# Mutating a nanobody against a CENP-V/GFA domain-containing protein

The target was a CENP-V/GFA domain-containing protein from Dothideales, or possibly one domain of it: MAKGSCLCGDVKFEYQGEPAAKAACHCLPCRKTSGTTNSYNLMIPTDKYKILSGSLRTFTRKGDSGKDVTYNYCQNCPTVLFVQVEAMPGINIVKMGTLDDEDAYEGLGKPGMEIYTKNRPSWCDPIPGAKQKESS

The starting binder was a 113-residue nanobody: QVQLQESGGGLVQPGGSLRLSCAASGTDDPIDLMGWYRQAPGKERELVASISSGGITYYAESVEGRFTISRDNVKNTLYLQMNSLKPEDTAMYYCRDFIDMSWGQGTQVTVSS

In silico complex, binder last:
Amino acid sequence: MAKGSCLCGDVKFEYQGEPAAKAACHCLPCRKTSGTTNSYNLMIPTDKYKILSGSLRTFTRKGDSGKDVTYNYCQNCPTVLFVQVEAMPGINIVKMGTLDDEDAYEGLGKPGMEIYTKNRPSWCDPIPGAKQKESS
Amino acid sequence: QVQLQESGGGLVQPGGSLRLSCAASGTDDPIDLMGWYRQAPGKERELVASISSGGITYYAESVEGRFTISRDNVKNTLYLQMNSLKPEDTAMYYCRDFIDMSWGQGTQVTVSS
């Protein structure tokens, strides 16, 4: 079981079990929402993920496939907690940085995959051993 | 690009069993995350079960205890053993590579007397 929260602490969540997969995404929307070169994502089955408290807002856009991408973020602060993609039903894409355990990154280990690597800057190295996809 | 081919569907009586298979080709590496979705007439596709290359499994509540997902990483083949089948399990079953976002063509499972 892992627990996380937004920046202001209003939204609290937990998920059960281990992530089904972990990926880094270099797409432009991920750069905009994270404020850096990419986002680190945990694929969590929706029914294993639970909001414990707080209020979320949503923002929906069309992804490259023409299907909806819905961001779930805190009503009070700028934190995006998870994303749901219509093209991948039943999965919450949880933002790794919202986990509360300061050792969570070490315990989870590196992502097994990077996507949209065509956008990765030349000064950023690939994650060692991760599969590389130029787009999604 | 990964290509997925499902097989093993059919007509079965309530309480019966079926075993679905999905052969993946177009890649030499084990697929990181694979799973089964199903779509009943007039309904959205729903996630039934998934399994990572390391063996981490997920089951939807509606099938837990009755279905077992497994995989052969050498053959890149995904299996779904379905026991104690109910009419509610009637659907087209699709294999999925979650990372490549690929779908198979589906295999029909029909549970009726």

The site combined target strand residues, including Ala20, Ala21, Met43, Ile91 and Met113, with the loop from Ala87 to Gly90. The nanobody's CDR3 lay against the target's Met43, Met88 and Met113, while its CDR2 reached the target's Glu18, Pro45, Asp47 and Lys48. CDR1 touched the target's Ala20, Ala21 and Lys131. Numbering is sequential along each chain and follows no antibody scheme.

All structures and outcomes here were computed, and none was tested experimentally. Each step mutated the baseline, meaning the best nanobody design up to that point.

## Step 1: Ile56Lys

Ile56, in CDR2, rested against the target's Glu18. Upon mutation to lysine, the complex was predicted to form far less readily.

The variant had no reliable docked position, so there were no contacts to interpret. Lysine beside a glutamate looks attractive, but a compact, branched hydrophobe may have served better here than a flexible, charged chain.

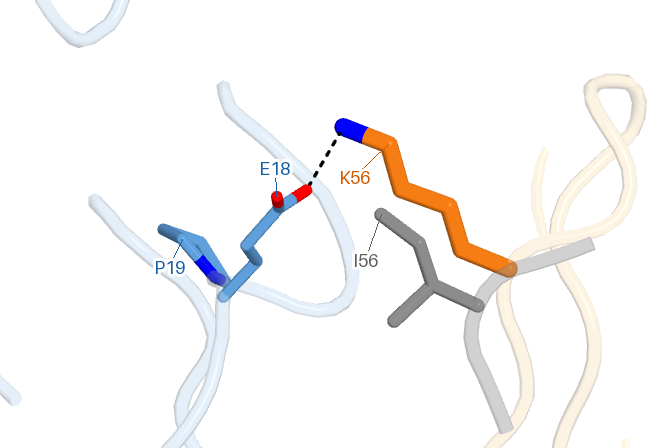
Ile56Lys beside target Glu18 and Pro19, with the old side chain in gray, the new one in orange and target residues in blue. Only one of the repeated predictions is pictured each time, with dashes for its possible hydrogen bonds; a bond that most other predictions lack is treated as absent in the text.

## Step 2: Tyr58Trp

Tyr58, also in CDR2, lay across the target's Pro45, Asp47 and Lys48 and hydrogen-bonded to that aspartate. Tryptophan here likely disfavored complex formation, and by a wide margin.

Again the nanobody could not be placed with confidence. The indole is bulkier and cannot put a donor where the tyrosine hydroxyl sat, so both fit and hydrogen bonding may have suffered.

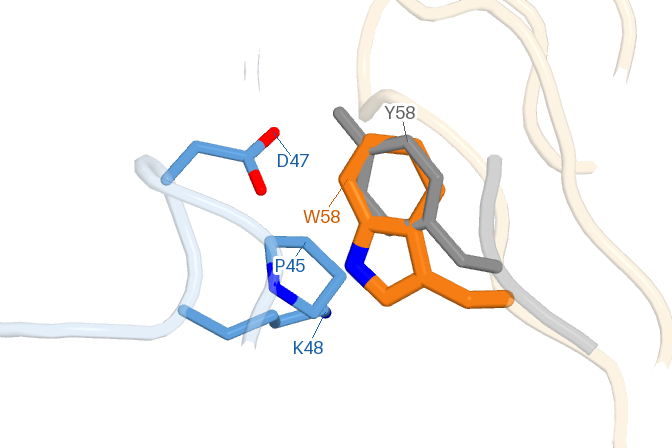
Tyr58Trp with target Pro45, Asp47 and Lys48.

## Step 3: Phe98Ile

Phe98, in CDR3, contacted the target's Met88 and Ile91. The Phe98Ile variant's predicted affinity rose above that of the starting design, and it became the baseline.

Isoleucine kept the contact with target Met88 but no longer reached Ile91, so the contacts alone did not explain the gain. Perhaps the smaller, β-branched side chain let CDR3 settle more comfortably.

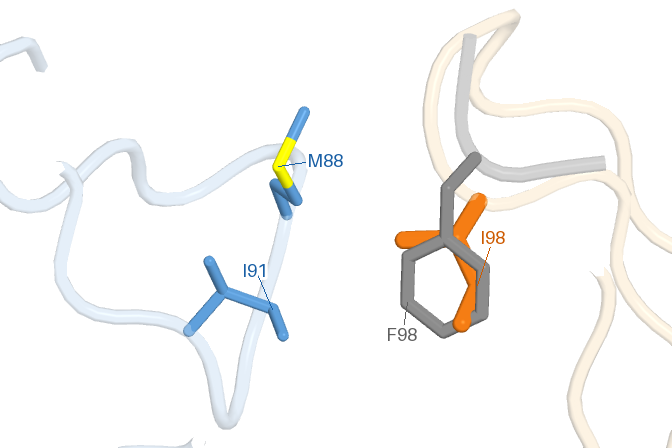
Phe98Ile with target Met88 and Ile91.

## Step 4: Tyr58Phe + Asp100Pro

Tyr58 offered its hydroxyl to the target's Asp47, and Asp100 in CDR3 formed a salt bridge with the target's Lys133. Set against the baseline, the double mutant was modelled as a much weaker binder.

Phe58 still met target Pro45 and Lys48 but lost Asp47, while Pro100 only grazed target Lys133 and Ser136. Two polar interactions disappeared together, and proline may also have constrained the loop, so neither mutation could be blamed alone.

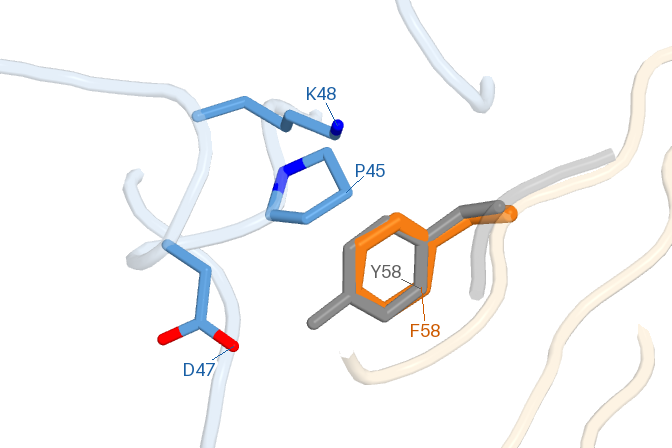
Tyr58Phe with target Pro45, Asp47 and Lys48.

## Step 5: Ile99Phe

Ile99, in CDR3, sat against the target's Met43 and Met113. The computed verdict on phenylalanine was an equivalent binder, and the baseline kept isoleucine.

The ring held both contacts and added target Ala21 and Met88, while the nanobody's Trp103 picked up target Pro89. Flexible methionines accommodate aromatic rings well, which may explain the tolerance, but the wider contact brought no clear benefit.

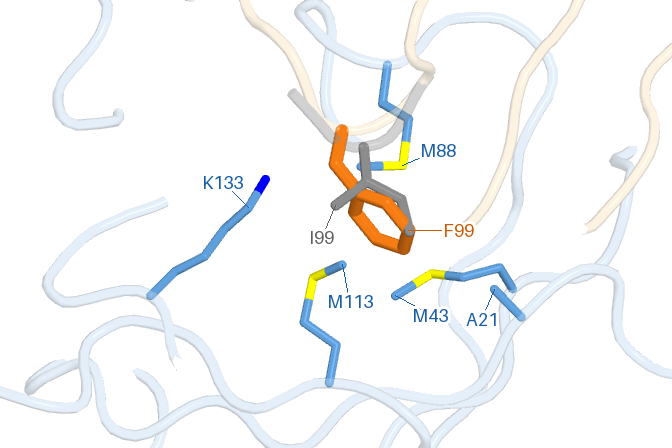
Ile99Phe among target Ala21, Met43, Met88, Met113 and Lys133.

## Step 6: Met101Lys

Met101, further along CDR3, touched the target's Ala87 and Met88. With lysine in its place, the complex was predicted to form about as readily, and the baseline stood.

Lys101 retained only the contact with target Ala87. The position was probably exposed enough for the aliphatic stem to lie on the target while the charge stayed in water.

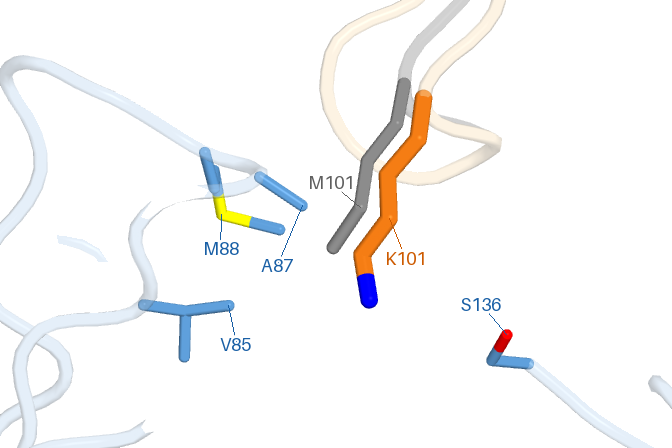
Met101Lys with target Val85, Ala87, Met88 and Ser136.

## Step 7: Leu33Met + Ile56His

Leu33, in CDR1, covered the target's Ala20 and Ala21, and Ile56 leaned on the target's Glu18. Together, these mutations were predicted to strongly disfavor complex formation.

Met33 kept both alanine contacts, whereas His56 scarcely reached the glutamate. The nanobody's Trp103 gained target Pro89 without rescuing the design. Given the lysine result, position 56 was the likelier culprit, although histidine was never tried alone.

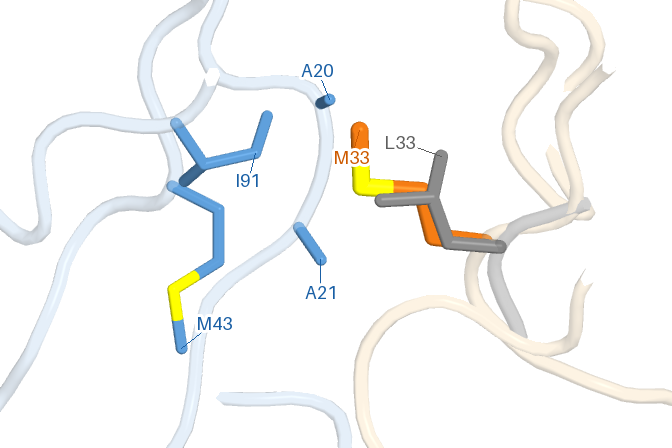
Leu33Met with target Ala20, Ala21, Met43 and Ile91.

## Step 8: Ile98Phe + Met101Phe

Ile98 touched the target's Met88, and Met101 touched both that residue and Ala87. With phenylalanine at both CDR3 positions, the expected affinity sank below the baseline's.

Phe98 regained target Ile91, and Phe101 traded target Ala87 for Ser136 while keeping Met88. Undoing the earlier gain at position 98 could account for the decline, though a contribution from the second ring could not be excluded.

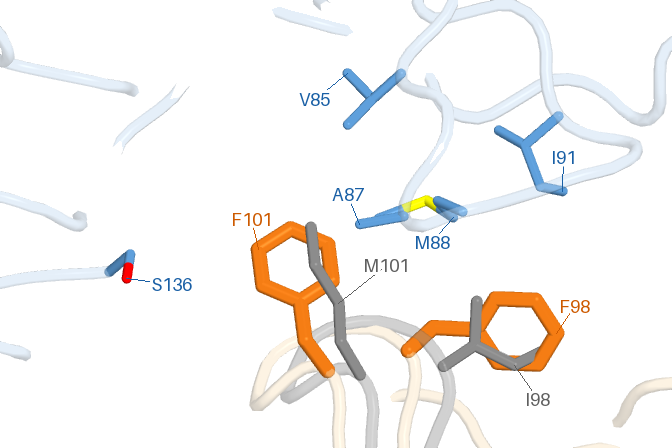
Ile98Phe + Met101Phe with target Val85, Ala87, Met88, Ile91 and Ser136.

## Step 9: Tyr58Asn

This mutation put a small amide in place of the ring that spanned the target's Pro45, Asp47 and Lys48. Compared with the baseline, the variant was predicted to bind far more weakly.

Asn58 stayed in contact with target Pro45 and Lys48 but lost both the packing and the hydrogen bond at Asp47. Asparagine can donate a hydrogen bond, but it was presumably too short to deliver this one.

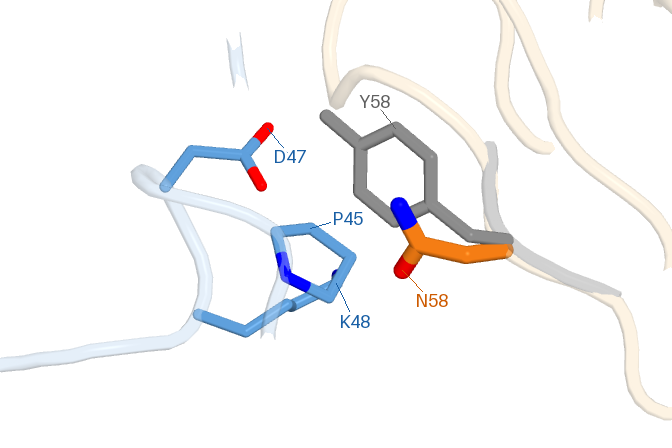
Tyr58Asn with target Pro45, Asp47 and Lys48.

## Step 10: Ser52Asn

Ser52, in CDR2, made only glancing contact with the target's Ala20. The asparagine variant was judged an improved binder in the prediction and became the baseline, carrying Ile98 with it.

Asn52 hydrogen-bonded to the backbone of target Ala20, apparently bridging a gap that serine could not. The nanobody's Trp103 also met target Pro89, but that contact had appeared before without a gain, making the hydrogen bond the more plausible cause.

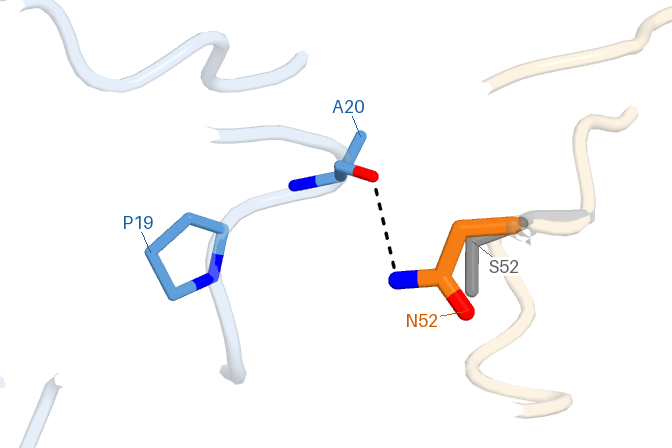
Ser52Asn with target Pro19 and Ala20.

## Step 11: Asp32Ser + Ile98Leu

In this baseline, Asp32 of CDR1 lay against the target's Met113, and Ile98 against its Met88. Upon the double mutation, the modelled complex formed less readily.

Ser32 merely brushed target Met113 and Lys131, and Leu98 shifted from target Met88 to Ile91. The nanobody's Leu33 also lost target Ala21, and its Trp103 lost target Pro89. Either the shorter side chain at 32 or the altered branching at 98 may have changed how the nanobody sat.

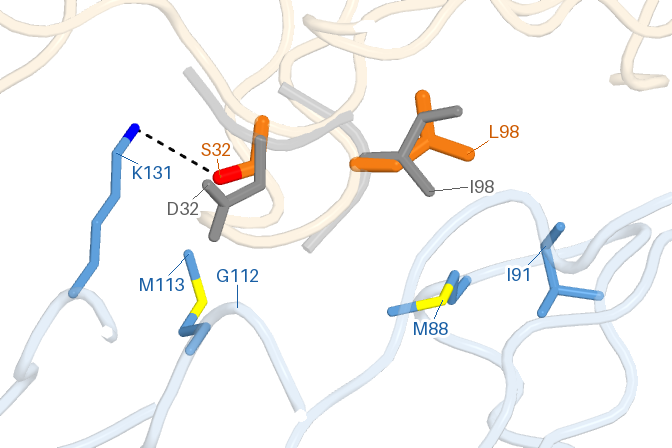
Asp32Ser + Ile98Leu with target Met88, Ile91, Gly112, Met113 and Lys131.

## Step 12: Asp29Glu

Asp29, in CDR1, had touched the target's Lys131 at the start but by now had no consistent partner. Lengthening it to glutamate likely left complex formation unaffected, and the mutation was not kept.

Glu29 came only just within reach of that lysine. Opposite charges at an exposed rim are well solvated, which may be why the extra methylene bought nothing.

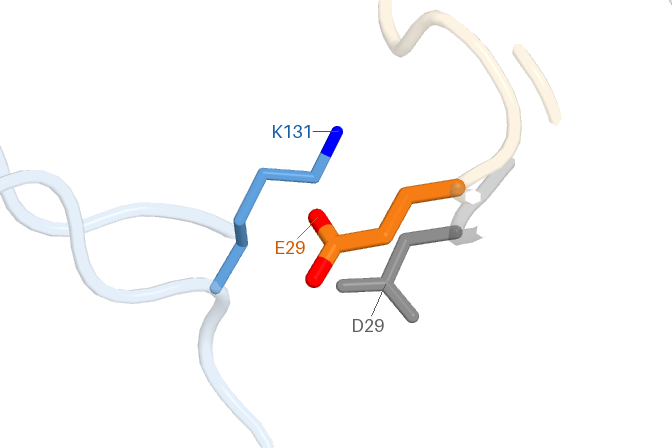
Asp29Glu with target Lys131.

## Step 13: Leu33Trp

Leu33 sat over the target's Ala20 and Ala21. The tryptophan variant's predicted affinity fell below the baseline's.

The indole kept both alanines and extended to target Met43 and Ile91. Elsewhere, however, the nanobody's Asp32 lost target Met113, its Leu47 lost target Gly90, and its Asp100 lost the salt bridge to target Lys133. The large ring may have acted as a wedge, gaining local contact at the expense of the surrounding fit.

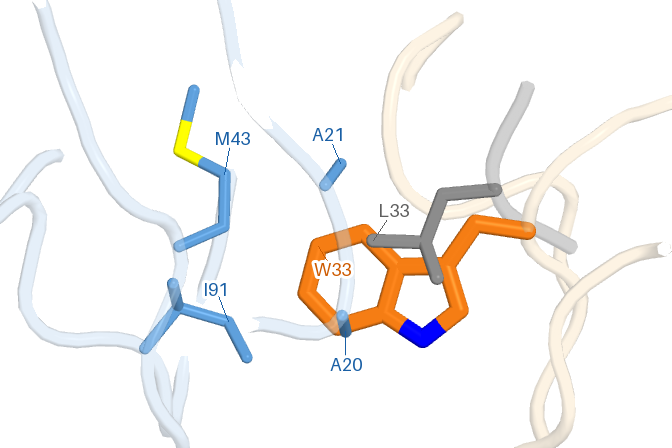
Leu33Trp with target Ala20, Ala21, Met43 and Ile91.

## Step 14: Pro30Ile

Pro30, in CDR1, only skimmed the target's Lys131 in this baseline. By comparison, the isoleucine variant was modelled as an equivalent binder, so proline stayed.

Ile30 made a backbone hydrogen bond to that lysine, as proline had in the starting design. A main-chain interaction need not depend much on the side chain, which would fit the neutral result.

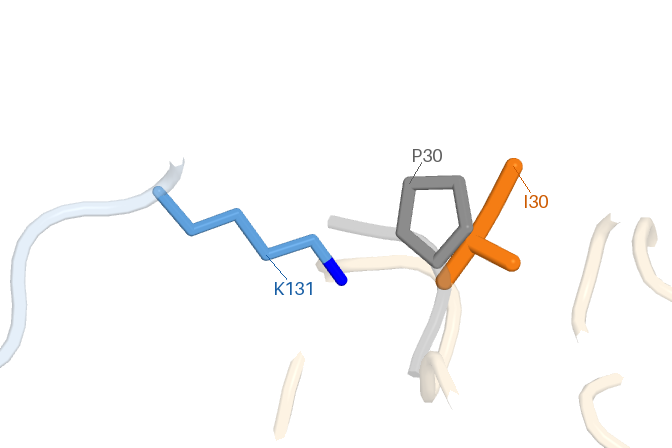
Pro30Ile with target Lys131.

## Step 15: Asp32Glu + Ile99Phe

Asp32 and Ile99 both contacted the target's Met113, and Ile99 also touched its Met43. The computed verdict was an improved binder, and both mutations joined the baseline.

Glu32 lay along target Gly112 and Met113, while Phe99 spread over target Ala21, Ala23, Met43, Met88 and Met113. The nanobody's Leu47 moved from target Gly90 to Ile91, and its Asp100 gave up the salt bridge to target Lys133. Fuller packing plausibly outweighed that loss. Phe99 alone had been neutral on an earlier baseline, so the gain could reflect Glu32, the pair together, or the ring's fit once Asn52 was present.

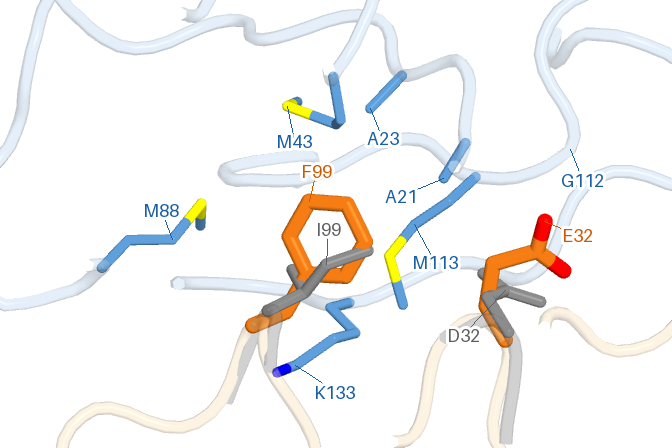
Asp32Glu + Ile99Phe with target Ala21, Ala23, Met43, Met88, Gly112, Met113 and Lys133.

## Step 16: Leu33Arg

Leu33 still covered the target's Ala20 and Ala21. Upon mutation to arginine, the complex was expected to form far less readily.

No dependable arrangement of the two proteins emerged. Alanine methyl groups offer nothing to compensate a buried guanidinium, so charge and length probably both counted against it.

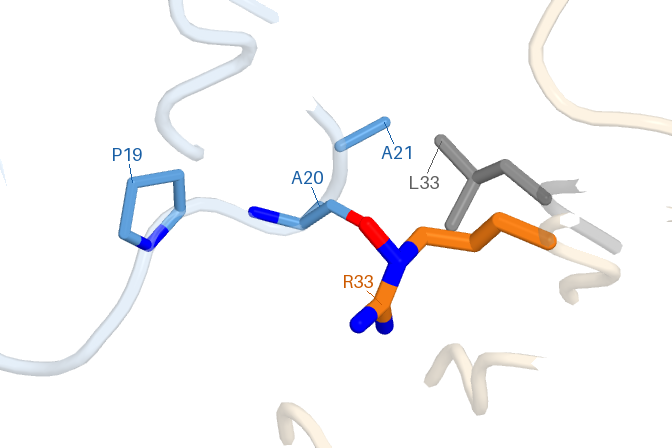
Leu33Arg with target Pro19, Ala20 and Ala21.

## Step 17: Met101Phe

Met101 now touched only the target's Ala87. Phenylalanine here likely made no real difference to complex formation, and methionine was retained.

Phe101 kept target Ala87 and added Ser136. Together with the lysine result, this suggested a permissive position, and it supported the idea that the loss in step 8 came from position 98.

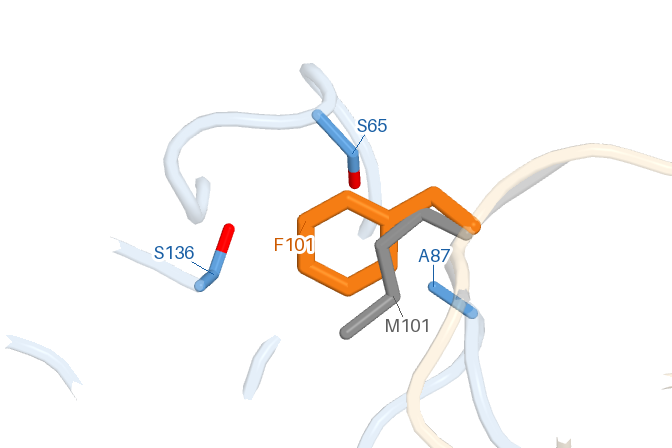
Met101Phe with target Ser65, Ala87 and Ser136.

## Step 18: Tyr58His

Tyr58 still spanned the target's Pro45, Asp47 and Lys48, with its hydrogen bond to the aspartate intact. The histidine variant's computed affinity dropped below the baseline's, so tyrosine stayed.

His58 held on to target Pro45 alone. The smaller ring seemingly preserved some packing on the proline but lacked the reach to engage the helical residues beyond it.

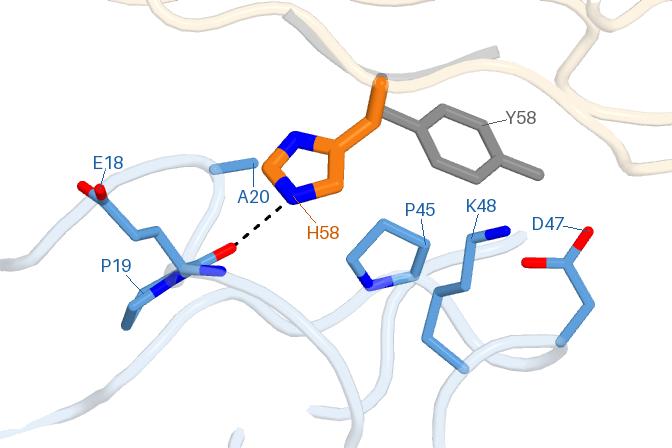
Tyr58His with target Glu18, Pro19, Ala20, Pro45, Asp47 and Lys48.

## Asp32Glu + Ser52Asn + Phe98Ile + Ile99Phe

The best design overall was the one from step 15. It had a confidently modelled interface and was predicted to be a far better binder than the starting nanobody.

Its sequence was: QVQLQESGGGLVQPGGSLRLSCAASGTDDPIELMGWYRQAPGKERELVASINSGGITYYAESVEGRFTISRDNVKNTLYLQMNSLKPEDTAMYYCRDIFDMSWGQGTQVTVSS

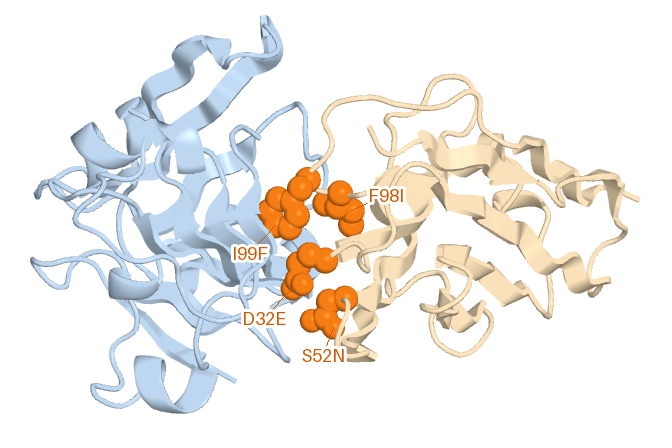
The whole final complex, with the target in pale blue, the nanobody in pale orange and the side chains that differ from the start as orange spheres.

## What this target wants from a binder

The predictions favored well-fitted hydrophobes over the target's alanines and methionines: nanobody Leu33 on target Ala20 and Ala21, and nanobody Ile98 on target Met88. They also favored nanobody Phe99 across the methionine patch when paired with Glu32, which lay beside target Gly112 and Met113.

In CDR2, they favored Tyr58 over every replacement tried, probably because it combined ring packing with a hydrogen bond to target Asp47. They also favored nanobody Ile56 against target Glu18 and an amide at 52 that reached the backbone of target Ala20. The nanobody's Tyr37 and Arg96 hydrogen-bonded to the backbone of target Pro89 and Ala87, respectively, in both the starting and final designs, but neither was mutated.

Nanobody positions 29, 30 and 101 tolerated the single mutations tried, and the salt bridge from its Asp100 appeared dispensable. The predictions argued against positive charge at 33 or 56, large rings at 33 or 98, and giving up the tyrosine at 58. Touching more of the target was not enough by itself, and the modelled site seemed to reward side chains of the right size and reach.